The target is a DUF488 domain-containing protein from unclassified Candidatus Rokubacteria, possibly a single domain of it: MIRTKRIYEPGQIQDGNRVLVMRLWPRGIRKETVDLWLRDLGADPANIKAWKAGRLEWPEMRRRYLAGLRRPEAQASLAKLRALARLGRVTLLCSCEDETRCHRGLLKQALNRAPRRTQKHAGGTDP

The starting binder was this nanobody: QVQLQESGGGLVQAGGSLRVSCAASGRSIRSYGTAWFRQAPGKEREFLAAMFRTGVTVYGDSVRGRFTISRDYAKNSVDLQLDGLRPEDTAVYYCAAAHVMGSTFTAENFDYWGQGTQVTVSS

Structure prediction before any mutation:
């Protein structure tokens, strides 16, 4: 099961592997608090800025983020994240305050949905 | 910062086994993701195995089931057990560490490195 948490909340052992899904490293966060940084699963900073400024509505922010997940590098990172989730707990991290209005929530939903009709092909690239 | 020193390399006959060890000092290995790489002459460093801070392990394709990464908090070390060795496994073996690991297990994603230990496999 994949869980989510805001990066600024305290880390806990039950978080398992703590995976940062942001394009840019958040201010004030020490590297020791994150196990894996998957930049390609972060939301576009320009879209985040526009959304925070009220120039972009949430449905359009959501649409842009989900479209961006189709990029090959994002797909490779999703495959790694799924593989990690099979081995143990994973907690997705970003800085947004409300997970129902941020990409970590969208990502959790996408990753907890079982893939249909898609056979396991070589998921992701070599390490 | 953490400092890493490999040991346990040497000469071994094909088919044999060897354990290489990476002793960490200055900081606990509990705080790091750790990995093993190797480099044969004229080749790039090759990823062999990694262990996340949580204990989850990942292996490179070339070592399928032959190598095993482990750690020992009491000795503050991370070890690589090398089984079924072949002459092609001859290389300098390097220990590496990072606070956070990236999406790929390439040498550029690790911040701290040991000096390496030579493993030579004779036929």
């Amino acid at each position: 099961m994949i869980r989510t948490k805001r990066i600024y909340e305290p880390g806990q052992i039950q978080d398992g592997n703590r995976v940062l899904v942001m394009r840019l490293w958040p201010r004030g966060i020490r590297k020791e608090t994150v196990d894996l940084w998957l930049r390609d699963l972060g939301a576009d900073p320009a879209n985040i800025k526009a959304w925070k400024a009220g120039r972009l509505e949430w449905p359009e922010m959501r649409r842009r983020y989900l479209a961006g997940l189709r990029r090959p590098e994002a797909q490779a990172s999703l495959a790694k994240l799924r593989a990690l989730a099979r081995l143990g707990r994973v907690t997705l991290l970003c800085s947004c305050e409300d997970e129902t209005r941020c990409h970590r929530g969208l990502l959790k939903q996408a990753l907890n949905r079982a893939p249909r009709r898609t056979q396991k092909h070589a998921g992701g690239t070599d390490p | 910062q953490v400092q890493l020193q490999e040991s346990g390399g040497g000469l071994v006959q094909a088919g044999g086994s060897l354990r290489v060890s990476c002793a960490a000092s200055g900081r606990s290995i509990r705080s790091y993701g750790t990995a093993w790489f190797r480099q044969a002459p004229g080749k790039e460093r090759e990823f062999l195995a990694a262990m996340f801070r949580t204990g989850v392990t990942v292996y490179g394709d070339s070592v399928r089931g032959r190598f095993t990464i482990s750690r020992d908090y009491a000795k503050n070390s991370v070890d690589l057990q090398l089984d079924g060795l072949r002459p092609e496994d001859t290389a300098v073996y390097y220990c590496a560490a990072a606070h956070v690991m990236g999406s790929t297990f390439t040498a550029e994603n690790f911040d701290y490195w040991g000096q390496g230990t030579q493993v030579t496999v004779s036929s």

The site took in the target's strand residues Asn17, Leu36, Trp37 and Leu38, loop residues Val34 and Asp35, and helical residues Lys31, Glu32, Lys80, Leu84 and Leu87. The nanobody's CDR3 paired its backbone with target Asp35 and Trp37, while CDR2 lay against target Asn17 and the nearby leucines. Numbering is sequential along each chain and follows no antibody scheme. All structures and outcomes here were computed, and none was measured.

The first candidate was T54L/F105M. In CDR2, Thr54 rested against target Asn17 and hydrogen-bonded to it, while Phe105 in CDR3 had no consistent partner. The pair was predicted to bind more weakly, and the starting design remained the incumbent. No reliable pose emerged. Leucine lacks threonine's hydroxyl, which may explain the loss, although neither replacement was isolated.

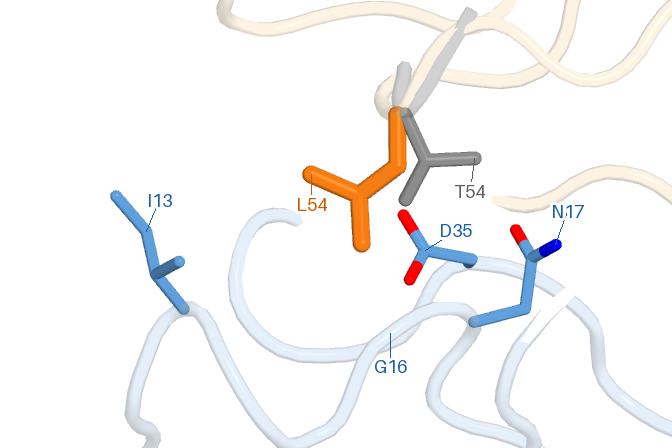
T54L overlaid on the earlier pose, with the old side chain gray, the new one orange, and target Ile13, Gly16, Asn17 and Asp35 blue. Only one of the repeated predictions is pictured each time, with dashes for its possible hydrogen bonds; the description keeps to bonds found in a majority of the models.

V58E/D111A changed Val58 in CDR2 and Asp111 in CDR3, neither of which steadily touched the target. Predicted affinity was higher, and both replacements were carried forward. Glu58 formed a salt bridge with target Lys80, while Ala111 still had no partner. The new charge pair is the likelier cause, though the two effects cannot be separated.

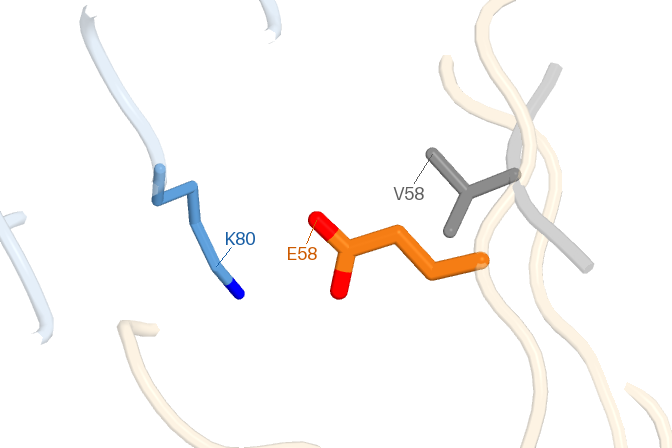
V58E beside target Lys80.

Next came R53N/S103K. Binder Arg53 had a salt bridge with target Asp35, and binder Ser103 a backbone hydrogen bond to target Lys80. The predicted effect was strongly negative. The candidate could not be placed with confidence, but asparagine cannot keep a salt bridge, and a lysine near target Lys80 might be repelled.

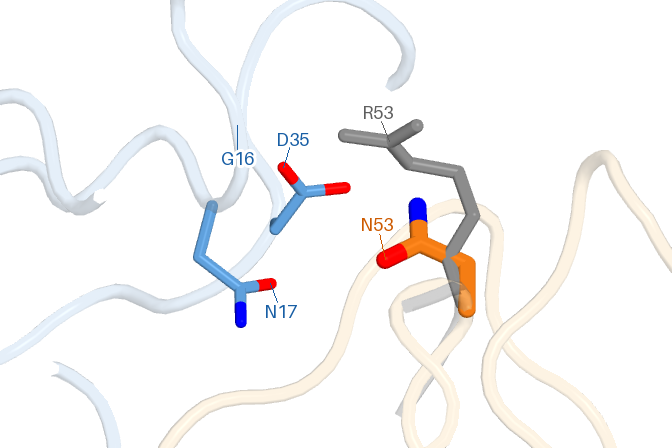
R53N overlaid on the earlier pose, with target Gly16, Asn17 and Asp35.

In the incumbent, binder Phe105 now grazed target Lys80, and F105Y added a hydroxyl to its ring. This was expected to help, and it was kept. Tyr105 hydrogen-bonded to that lysine, probably gaining a polar contact while preserving the fit of the ring.

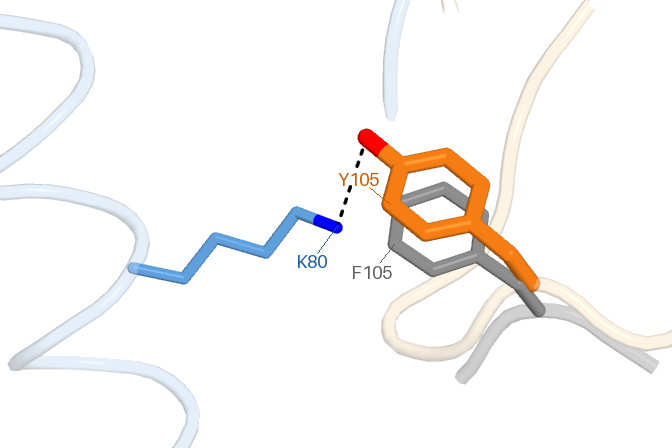
F105Y beside target Lys80.

M101S shortened the CDR3 residue whose backbone paired with target Asp35 and Trp37. Predicted affinity was far lower than the incumbent's, and no dependable pose was found. Serine can make the same backbone bonds in principle, so the larger side chain may have helped hold the loop in position.

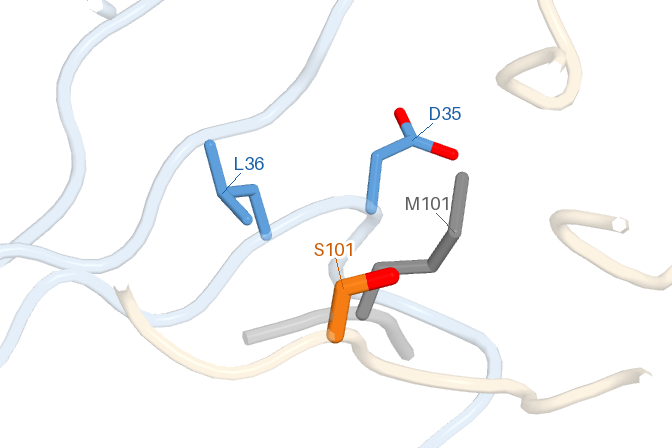
M101S with target Asp35 and Leu36.

F52A removed a CDR2 ring that lay against target Leu36 and Leu84. It was predicted to be very damaging. The binding mode became uncertain, presumably because a methyl group cannot cover the hydrophobic patch those leucines form.

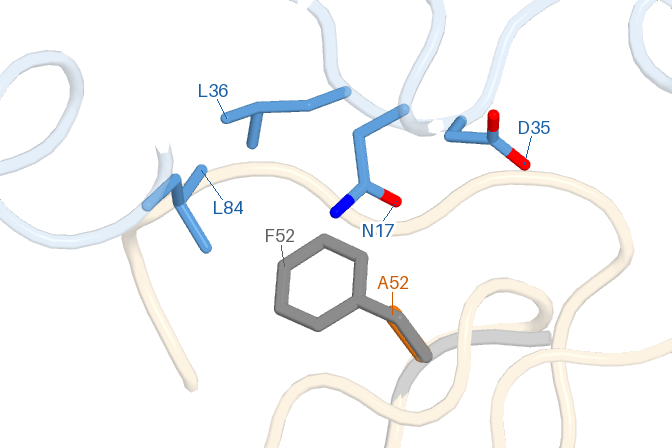
F52A overlaid on the earlier pose, with target Asn17, Asp35, Leu36 and Leu84.

T54S/V56I altered binder Thr54, the hydrogen-bond partner of target Asn17, and binder Val56, which leaned on target Leu87. This candidate was predicted to bind more weakly. Ser54 still touched the asparagine but lost the hydrogen bond. Ile56 reached target Asn17, Leu87 and Gly88, and binder Arg53 gained contact with target Glu32 and a hydrogen bond to the backbone of target Val34. The added contacts apparently did not compensate. Threonine's methyl may orient its hydroxyl, though the isoleucine could share the blame.

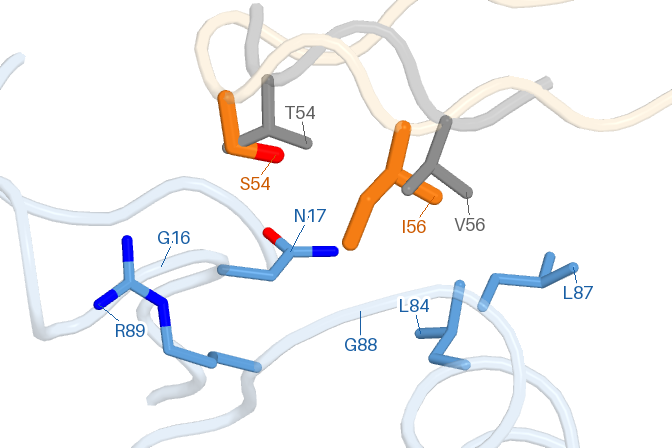
T54S/V56I with target Gly16, Asn17, Leu84, Leu87, Gly88 and Arg89.

In CDR3, V100Q/G102T replaced a valine nestled among target Trp25, Lys31, Val34, Leu36 and Trp37, and a glycine that brushed target Leu36, Trp37 and Lys80. The combination was expected to hurt. Gln100 touched target Trp25, Val34 and Asp35, and Thr102 made a backbone hydrogen bond to target Lys80. A polar amide probably suits this largely hydrophobic spot less well, although it was not tested alone.

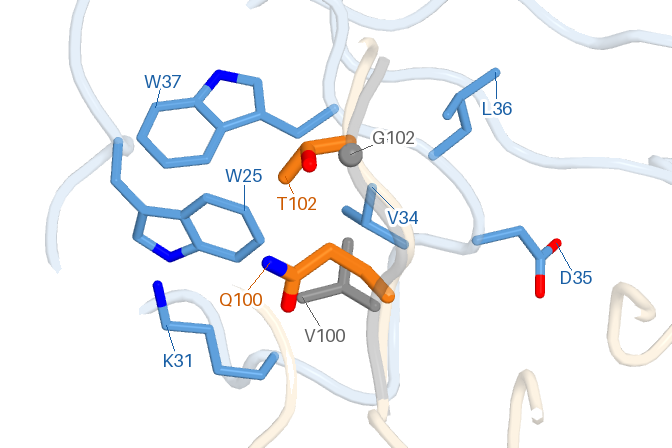
V100Q/G102T with target Trp25, Lys31 and Val34 through Trp37.

G102A gave a methyl to the same glycine, at the fringe of target Leu36, Trp37 and Lys80. It was predicted to be tolerated, with essentially no change, so the incumbent stayed. Alanine kept the same glancing contacts, suggesting room for a small side chain but little to gain from one.

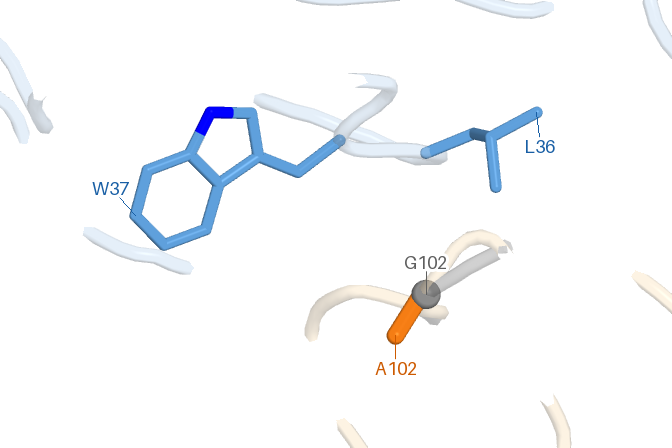
G102A with target Leu36 and Trp37.

With F52E, a carboxylate took the place of the ring against target Leu36 and Leu84. The candidate was predicted to bind far more weakly and had no convincing pose. Burying a charge against leucines is costly, and together with the alanine result this points to a need for hydrophobic bulk.

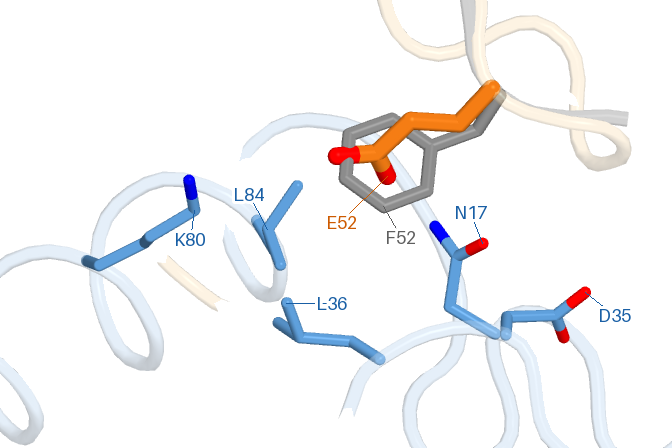
F52E overlaid on the earlier pose, with target Asn17, Asp35, Leu36, Lys80 and Leu84.

V100I added one carbon to the valine seated among target Trp25, Lys31, Val34, Leu36 and Trp37. Predicted affinity was much lower, and the complex could not be modelled reliably. Isoleucine is also hydrophobic and branched, so the likely problem was size in a closely fitted space.

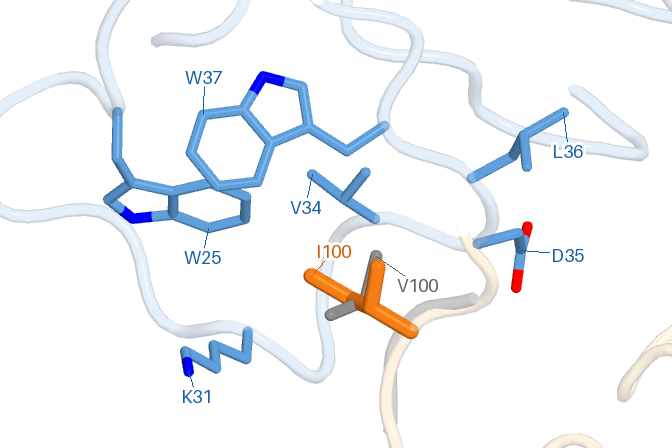
V100I with target Trp25, Lys31 and Val34 through Trp37.

T54L/Y105D replaced the binder's hydrogen-bond partners for target Asn17 and Lys80, respectively. The predicted effect was large and negative. Leu54 lay against target Gly16 and no longer bonded to the asparagine. Asp105 formed a salt bridge with target Lys80, and binder Gly102 gained a backbone hydrogen bond to that lysine. Losing the threonine's bond, the tyrosine's ring or both seems to have outweighed these gains.

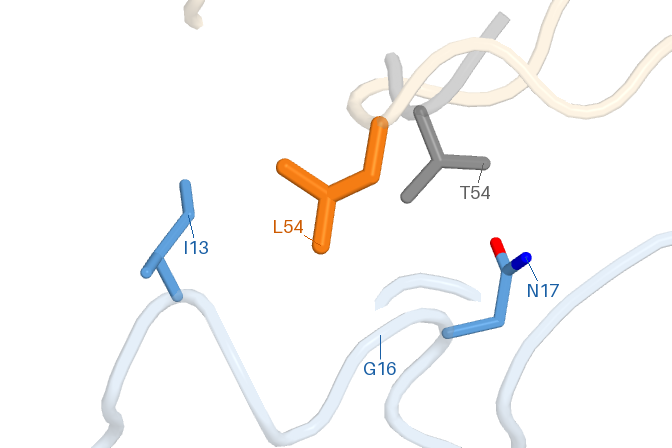
T54L with target Ile13, Gly16 and Asn17.

S103T branched a serine that by now only skimmed target Leu36, Trp37, Leu38, Ser77 and Lys80. It was expected to hurt badly. Yet Thr103 settled against target Leu38 and made a backbone hydrogen bond to target Lys80, so the contacts do not explain the result.

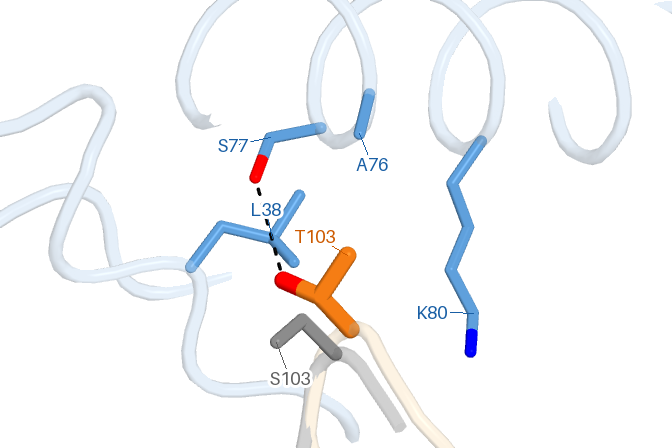
S103T with target Leu38, Ala76, Ser77 and Lys80.

H99R/M101L changed binder His99, which lay against target Lys31 and Glu32, and binder Met101, the backbone partner of target Asp35 and Trp37. The pair was predicted to be highly damaging. Arg99 kept contact with the lysine and formed a salt bridge with the glutamate, Leu101 retained the backbone pairing, and binder Arg53 gained a hydrogen bond to the backbone of target Val34. Nothing here accounts for the loss, and either replacement could be responsible.

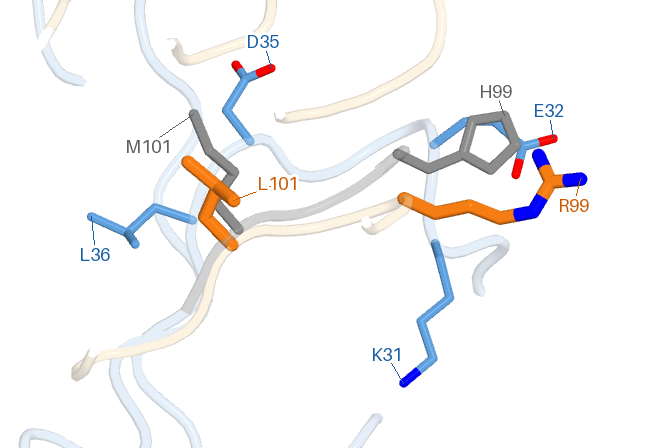
H99R/M101L with target Lys31, Glu32, Asp35 and Leu36.

T54E put an acidic side chain where threonine had touched and hydrogen-bonded to target Asn17. This candidate was predicted to bind much more weakly, and its pose was unresolved. As with the other replacements here, the threonine's bond was probably lost, and nearby target Asp35 may also have repelled the charge.

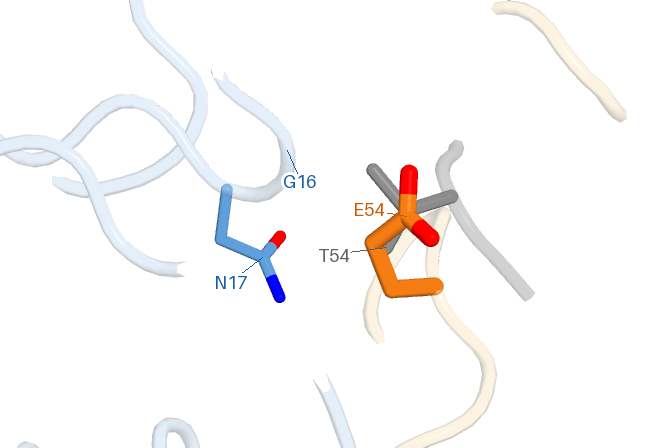
T54E with target Gly16 and Asn17.

M101F placed an aromatic ring on the residue paired with the backbone of target Asp35 and Trp37. It was predicted to bind far more tightly and became the incumbent. The pairing persisted, while binder Phe52 gained contact with target Asn17 and binder Val100 with target Asp35. Since Phe101 gained no partner itself, its ring may have worked indirectly, seating the loops in a way that smaller side chains did not.

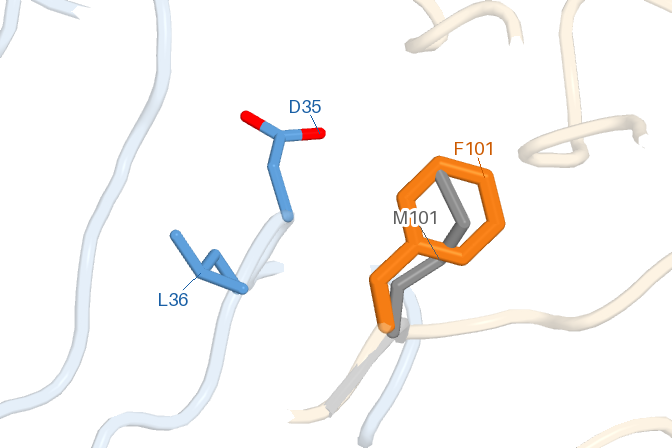
M101F with target Asp35 and Leu36.

The best design overall carried V58E/M101F/F105Y/D111A, with a confidently modelled interface and far higher predicted affinity than the start: QVQLQESGGGLVQAGGSLRVSCAASGRSIRSYGTAWFRQAPGKEREFLAAMFRTGVTEYGDSVRGRFTISRDYAKNSVDLQLDGLRPEDTAVYYCAAAHVFGSTYTAENFAYWGQGTQVTVSS

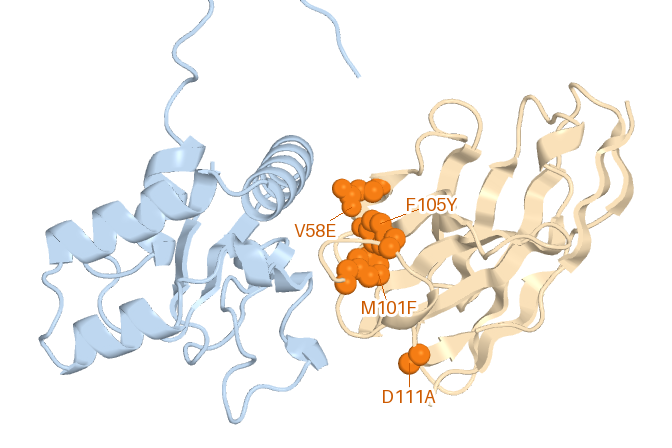
The final complex, with the target pale blue, the binder pale orange and the side chains that differ from the start as orange spheres.

Against this target, the predictions favor a CDR3 that pairs its backbone with target Asp35 and Trp37 through a phenylalanine at binder position 101. Beside it they favor a snug valine at 100, with His99 retained against target Lys31 and Glu32, glycine or alanine at binder 102, and serine at 103. In CDR2 they favor Phe52 against target Leu84 and Thr54 bonded to target Asn17. Binder Arg53 on target Asp35 and binder Val56 on target Leu87 also look worth keeping, though each was changed only alongside another residue. Target Lys80 was best met by an acid at binder 58 and a tyrosine at 105.

The predictions disfavor shrinking or charging binder position 52, replacing the threonine at 54, enlarging 100 or 103, and cutting 101 down to serine. They also argue against judging a replacement by its new contacts alone, since several candidates gained a salt bridge or hydrogen bond and still had lower predicted affinity.